The target is a STAS/SEC14 domain-containing protein from Hymenobacter.

Target sequence: MAVTYLLQSALLDVQLDEEHAWLYMAWKGPLAMAPVQAACAQVLGFIQQTGVRKVLNDNTLVTQSSWELARWVAENYLPRAAHLGIESVAWVQSADIFSRAYINTIEAAAGPLPQLALFEDVASAYEWLRLPTIPLPS

Starting binder sequence: SQLVRLIEQFMSIPNAGSASYALRRYAKRFPLDEPSEREAVARVIAELRPGAAEPMREVFDEIEERIRRA

All structures and rankings here come from prediction, and none has been measured.

## Step 1: Positions 10, 21 and 43

The binder swaps Phe10→Tyr + Tyr21→Arg + Arg43→Glu rank far worse than the starting design, which remains the reference. In that design, Phe10 on helix 1 lies against target Phe119 and Trp128, while Tyr21 on helix 2 hydrogen-bonds to target Gln93 and rests on Leu118 and Glu120. Binder Arg43, on helix 3, has no consistent target partner. The variant cannot be placed reliably, so its contacts cannot show which swap does the damage.

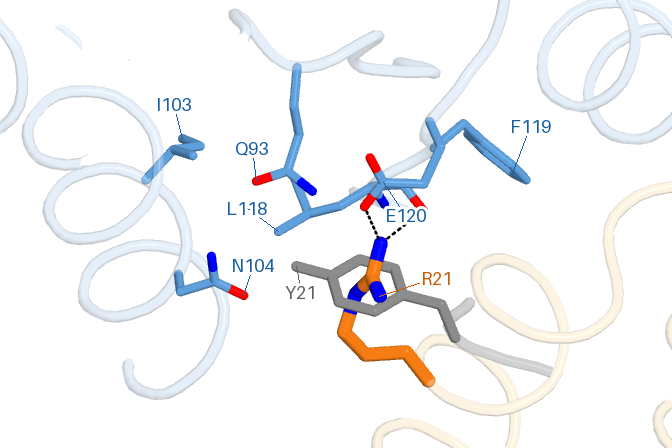
Binder Tyr21→Arg near target Gln93, Leu118 and Glu120, with the old side chain gray, the new one orange and target residues blue. Dashes in these pictures mark polar contacts in a single prediction; some don't hold up in repeat predictions, and the text doesn't count them.

## Step 2: Position 26

Tyr26→Leu ranks far better and becomes the reference. On binder helix 2, the tyrosine hydrogen-bonds to target Gln115 and packs against Gln115, Ala117 and Trp128. Leucine keeps only the packing against Gln115, so the contacts alone do not explain the gain. One possibility is that this largely nonpolar patch accommodates the tyrosine hydroxyl poorly.

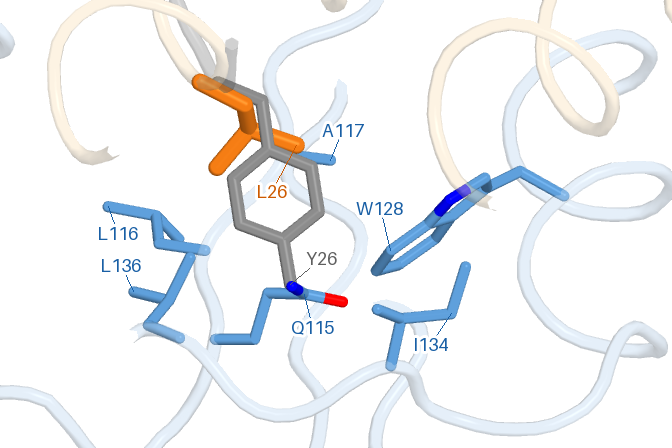
Binder Tyr26→Leu beside target Gln115, Ala117 and Trp128.

## Step 3: Position 2

Gln2→Glu leaves the ranking about level and is not kept. Either side chain, at the start of binder helix 1, rests against target Ile134, and binder Leu26 picks up a contact with target Leu136. The similar shapes of glutamine and glutamate may explain the tolerance.

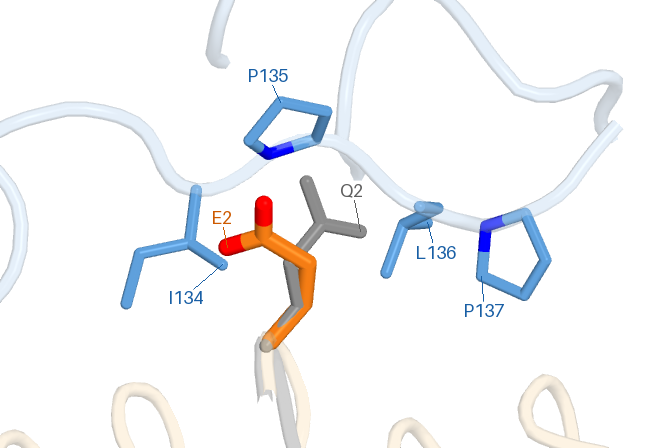
Binder Gln2→Glu near target Ile134 and Pro135.

## Step 4: Positions 10, 18 and 30

With Phe10→Leu + Ser18→Asn + Phe30→Met, the design ranks far worse. In the reference, binder Phe10 meets target Phe119 and Trp128, and Ser18 on helix 2 hydrogen-bonds to target Asp121 and the Glu120 backbone. Binder Phe30, in the following loop, covers target Leu136 and Pro137. No dependable arrangement emerges for the variant, and the three effects cannot be separated here.

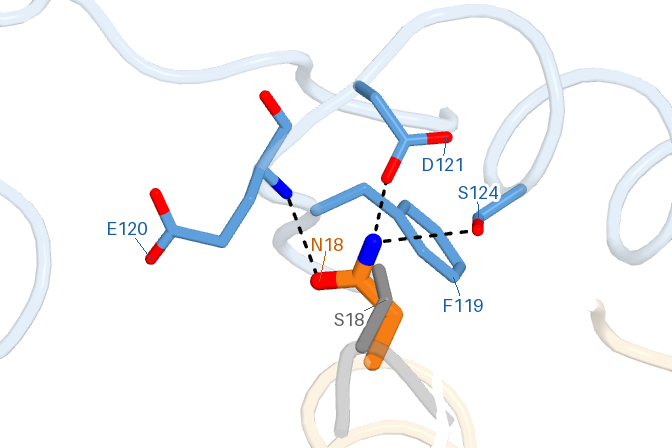
Binder Ser18→Asn near target Glu120 and Asp121.

## Step 5: Positions 2, 5 and 26

Gln2→Glu + Arg5→Glu + Leu26→Lys ranks far worse. Both helix 1 positions still touch target Ile134, while binder residue 26 moves from target Gln115 to Ala117. Since Gln2→Glu is neutral alone, suspicion falls on the other swaps. Partly burying a lysine charge could be costly, but the charge reversal at position 5 may also contribute.

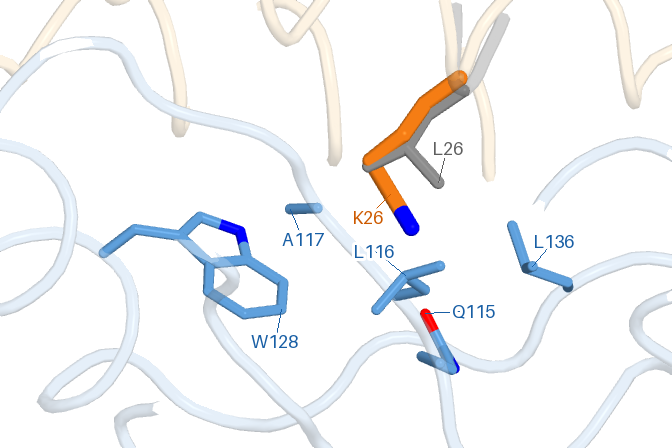
Binder Leu26→Lys beside target Gln115, Ala117 and Trp128.

## Step 6: Position 15

Asn15→Asp ranks worse and is set aside. The asparagine, in the loop between binder helices 1 and 2, only grazes target Asp121 and Ser124. Aspartate puts a negative charge near Asp121, and binder Ser18 loses its hydrogen bond to the target Glu120 backbone. Repulsion with nothing to offset it is a plausible cause.

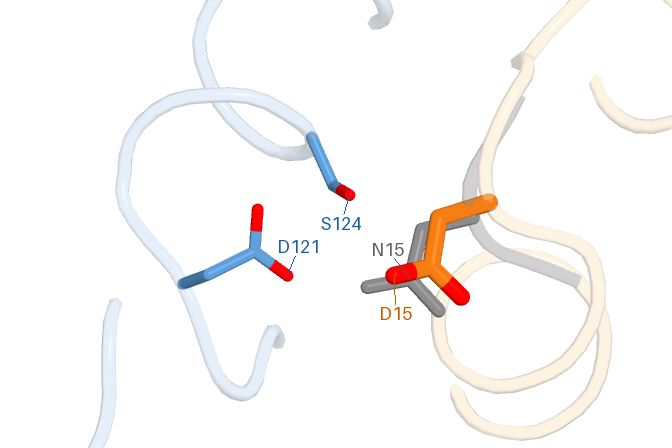
Binder Asn15→Asp near target Asp121 and Ser124.

## Step 7: Positions 5, 20 and 21

Together, Arg5→Leu + Ser20→Ala + Tyr21→Arg rank far worse. Binder residue 5 stays against target Ile134, and residue 20 has no lasting contact in either form. Arg21 gives up the tyrosine's contacts with target Gln93 and Leu118 for a salt bridge to Glu107.

The binder also shifts: its Ile13 replaces Phe10 against target Phe119, and its Ser18 bonds to the backbone of target Leu118 instead of Glu120. The new salt bridge apparently does not compensate, though no single swap can be blamed.

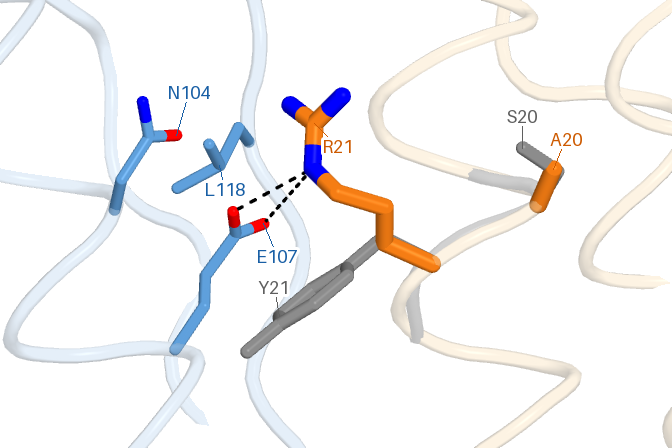
Binder Tyr21→Arg + Ser20→Ala near target Asn104, Glu107 and Leu118, with the old binder overlaid on the new pose.

## Step 8: Position 6

Leu6→Ala is enough to make the design rank far worse. Leucine on binder helix 1 packs against target Ile134, which alanine hardly reaches. The result suggests that this position needs hydrophobic bulk, whether to cover Ile134 or to support the binder's own fold.

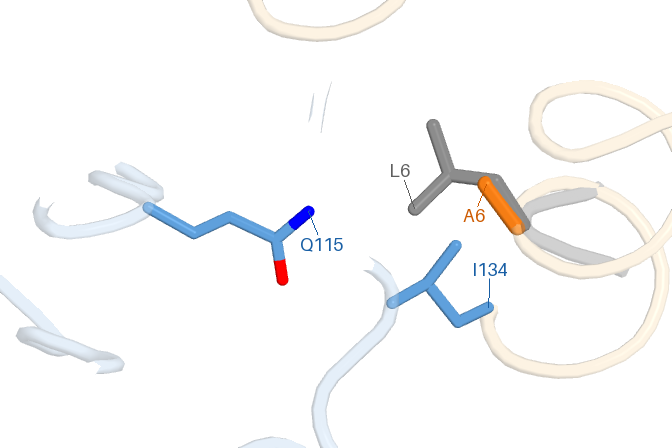
Binder Leu6→Ala near target Gln115 and Ile134.

## Step 9: Positions 2, 18 and 29

Gln2→Leu + Ser18→Leu + Arg29→Ile ranks far worse. In the reference, binder Gln2 touches target Ile134, and Arg29 on helix 2 lies against target Leu136 and bonds to the Gly111 backbone. Nonpolar side chains cannot reproduce the hydrogen bonds of Ser18 or Arg29. That may matter, but the variant's placement is too uncertain to tell.

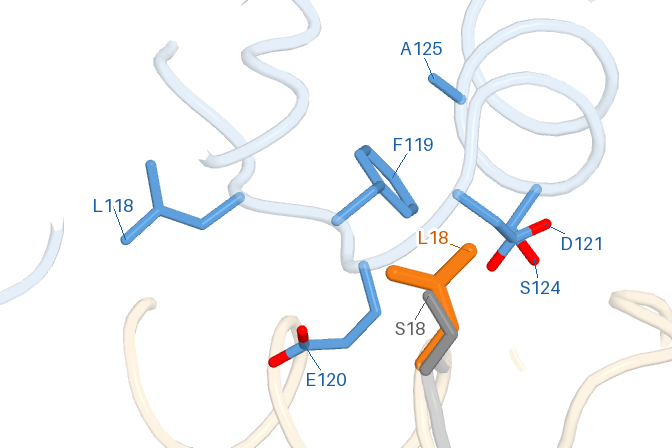
Binder Ser18→Leu near target Glu120 and Asp121, with the variant overlaid on the reference pose.

## Step 10: Position 10

On its own, Phe10→Leu ranks about the same, and the reference keeps Phe10. Leucine preserves the packing against target Phe119 and Trp128, so an aromatic ring seems unnecessary here. The loss in step 4 therefore more likely comes from Ser18→Asn, Phe30→Met or the combination.

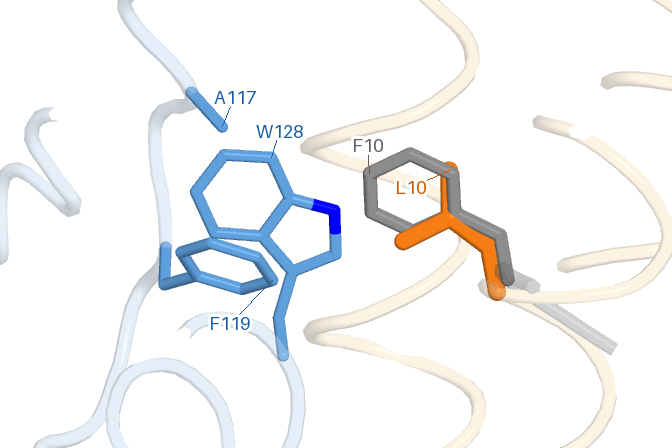
Binder Phe10→Leu beside target Phe119 and Trp128.

## Step 11: Position 12

The design ranks worse with Ser12→Tyr. This position on binder helix 1 only brushes target Leu131, even with the larger ring. Elsewhere, binder Tyr21 gains a hydrogen bond to target Asn104, while binder Arg25 packs against Asn104 and moves its bond to that residue's backbone. These changes offer no clear reason for the decline.

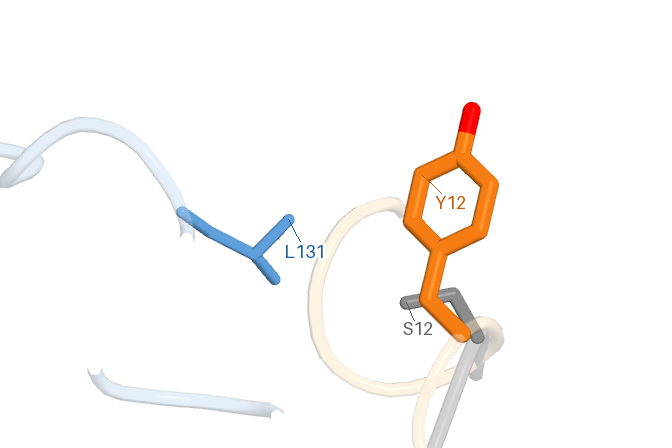
Binder Ser12→Tyr near target Leu131.

## Step 12: Positions 9, 10 and 29

Gln9→Ser + Phe10→Ala + Arg29→Met ranks far worse. In the reference, Gln9 on binder helix 1 touches target Leu131 and Ile134 and bonds to the Pro132 backbone. The swaps shorten that side chain, remove the ring facing target Phe119 and Trp128, and take away the hydrogen-bonding group of Arg29. Any of these could matter, and the model finds no trustworthy placement.

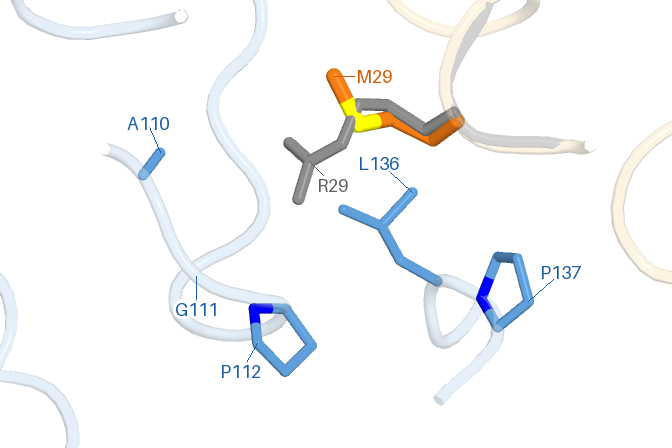
Binder Arg29→Met near target Gly111 and Leu136, with the variant overlaid on the reference pose.

## Step 13: Positions 2, 18 and 29

The combination Gln2→Leu + Ser18→Gln + Arg29→Thr ranks far worse. Its contacts are too uncertain to read. Binder positions 18 and 29 stay polar this time, but glutamine may be too long beside target Glu120 and Asp121, and threonine too short to reach Gly111. Gln2→Leu, shared with step 9, cannot be ruled out either.

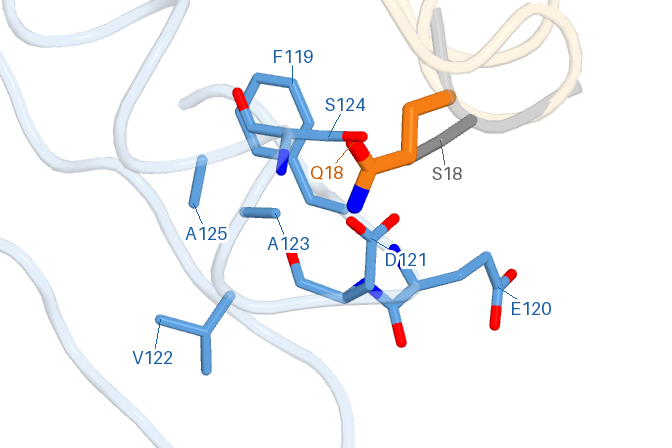
Binder Ser18→Gln near target Glu120, Asp121 and Ser124, with the variant overlaid on the reference pose.

## Step 14: Positions 6, 13 and 26

Leu6→Ile + Ile13→Lys + Leu26→Phe ranks far worse. In the reference, binder Leu6 meets target Ile134, the binder loop's Ile13 rests on target Ser124 and Trp128, and binder Leu26 touches target Gln115. A charge at position 13 or altered packing at 6 or 26 could be responsible, but the variant yields no reliable complex to decide among them.

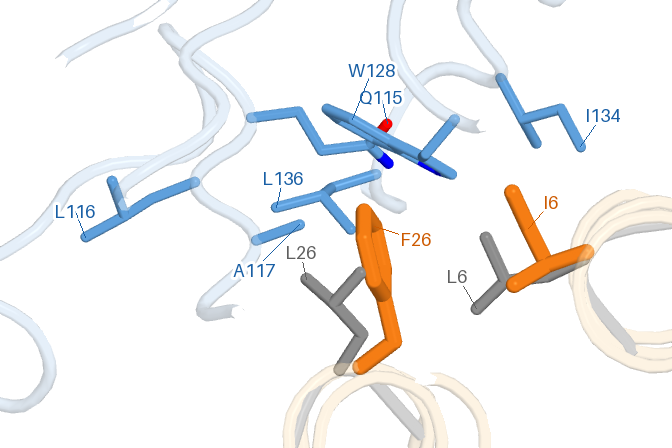
Binder Leu26→Phe + Leu6→Ile near target Gln115, Trp128 and Ile134, with the variant overlaid on the reference pose.

## Step 15: Positions 15, 22 and 30

Asn15→Asp + Ala22→Asn + Phe30→Val ranks better, and all three swaps join Leu26 in the reference. On binder helix 2, Ala22 touches target Phe119, whereas Asn22 lies against Ala117 and Leu118 and hydrogen-bonds to the Leu118 backbone. An amide is well suited to pairing with exposed strand backbone. Binder Asp15 is again close to the negative target Asp121, but now makes a backbone hydrogen bond to Ser124. Binder Val30 only skims target Leu136, giving up the phenylalanine's packing there and on Pro137.

Elsewhere, binder Gln2, Leu6 and Ile13 gain contacts with target Pro135, Leu136 and Glu127, respectively. Binder Phe10 leaves target Phe119, while Ser18 and Tyr21 lose their bonds to target Asp121 and Gln93. Because Asn15→Asp ranks worse alone, the gain probably depends on one or both of its companions.

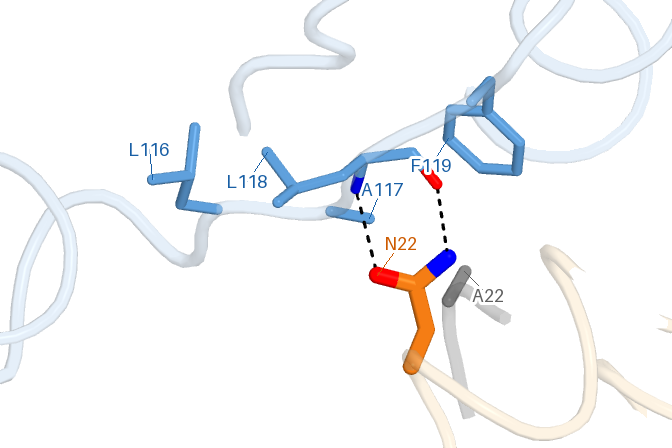
Binder Ala22→Asn beside target Ala117, Leu118 and Phe119.

## Step 16: Position 9

The ranking is essentially unchanged by Gln9→Asn, so Gln9 stays. The shorter amide still touches target Leu131 but loses Ile134 and the hydrogen bond to the Pro132 backbone. Those contacts appear dispensable in this design.

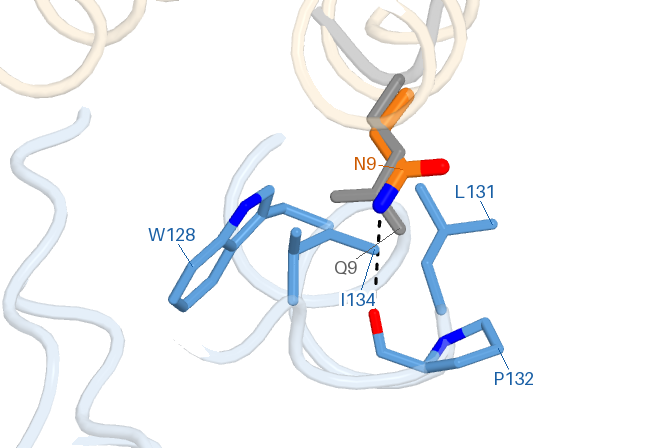
Binder Gln9→Asn near target Leu131, Pro132 and Ile134.

## Step 17: Position 10

Phe10→Val ranks far worse. The reference's phenylalanine lies against target Trp128, and with valine the binder has no well-defined placement. Leucine is tolerated in the earlier reference, which suggests that valine is too short, or that its branching near the backbone suits helix 1 poorly.

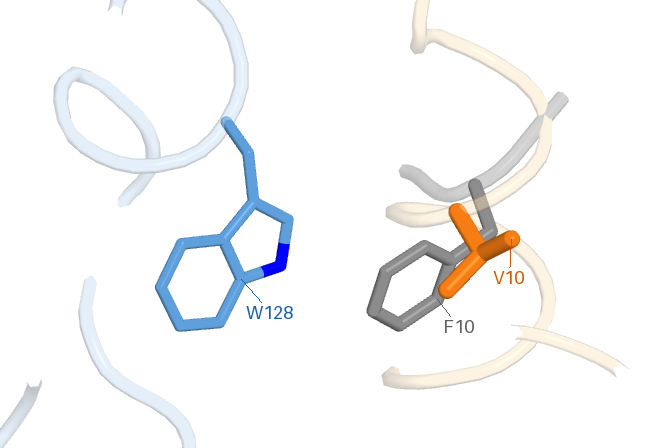
Binder Phe10→Val near target Trp128.

## Step 18: Position 29

With Arg29→Tyr, the design ranks worse. In the current reference, the arginine bonds to the target Pro112 backbone and packs against Pro112 and Leu136. Tyrosine keeps that packing, adds Gly111 and bonds to the Ala110 backbone instead. Meanwhile, binder Ile13 and Asp15 lose their contacts with target Ser124, and binder Pro14 leaves target Glu127. The cost may lie in this loosening of the binder's first loop.

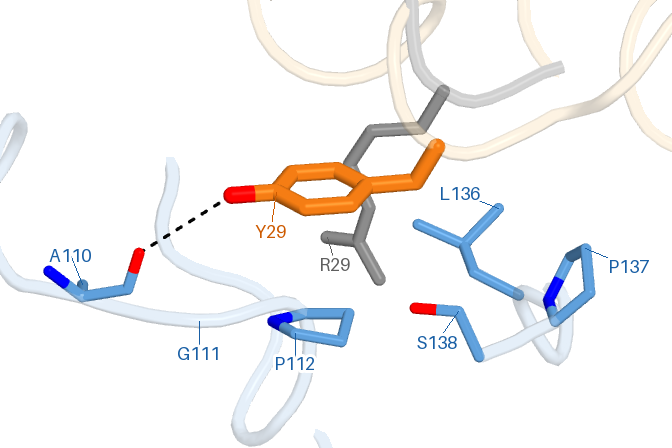
Binder Arg29→Tyr near target Ala110, Gly111, Pro112 and Leu136.

## Step 19: Position 26

Leu26→Phe ranks better and becomes the reference. Leucine touches target Gln115 and Leu136, while phenylalanine reaches Leu116, Trp128 and Leu136. The ring plausibly fills this hydrophobic patch more fully. That would make the hydroxyl a likelier drawback of the original tyrosine than its size, although the surrounding binder has changed. The same swap appears in step 14, showing how a combination can hide a useful change.

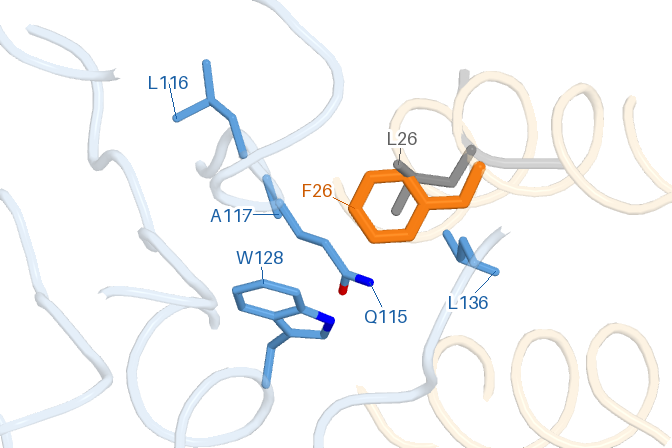
Binder Leu26→Phe beside target Leu116, Trp128 and Leu136.

## What the predictions favor

The best design overall carries Asn15→Asp + Ala22→Asn + Tyr26→Phe + Phe30→Val. It ranks far better than the start, and its interface is predicted with confidence.

Final binder sequence: SQLVRLIEQFMSIPDAGSASYNLRRFAKRVPLDEPSEREAVARVIAELRPGAAEPMREVFDEIEERIRRA

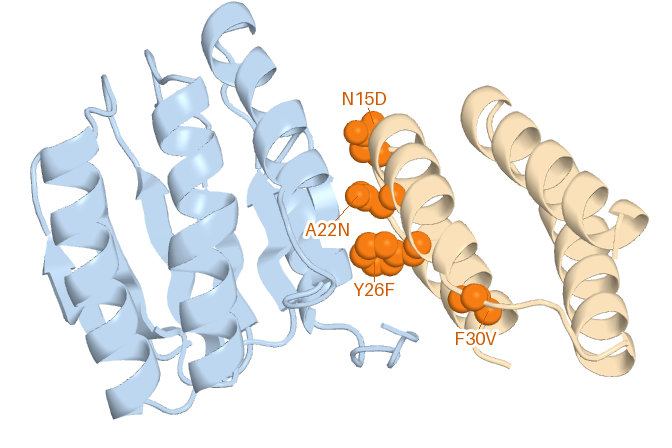
The whole final complex, with the target pale blue, the binder pale orange and side chains that differ from the start as orange spheres.

The predictions favor substantial hydrophobic side chains over target Trp128, Ile134 and Leu136. The clearest evidence is for leucine at binder position 6, phenylalanine or leucine at 10, and phenylalanine at 26, with leucine next best. Binder Ile13 extends this surface across target Phe119 and Trp128, though it is never varied alone.

Along the target strand and adjoining loop, the favored design uses compact polar residues: binder Ser18 and Asn22 bond to the backbone of target Glu120 and Leu118, respectively. Binder Tyr21 and Arg25 engage target Glu107, and binder Arg29 lies against target Pro112 and Leu136 while bonding to the Pro137 backbone. Every variant replacing Ser18, Tyr21 or Arg29 ranks worse or far worse, although only Arg29 is tested singly. Binder positions 2 and 9 accept conservative swaps.

The predictions argue against alanine at binder position 6, valine at 10, and tyrosine at 12, 26 or 29. Lysine at 13 or 26 is suspect, but only on evidence from combined swaps. An acidic residue near target Asp121 calls for care, since binder Asp15 is favored only in the company of Asn22 and Val30.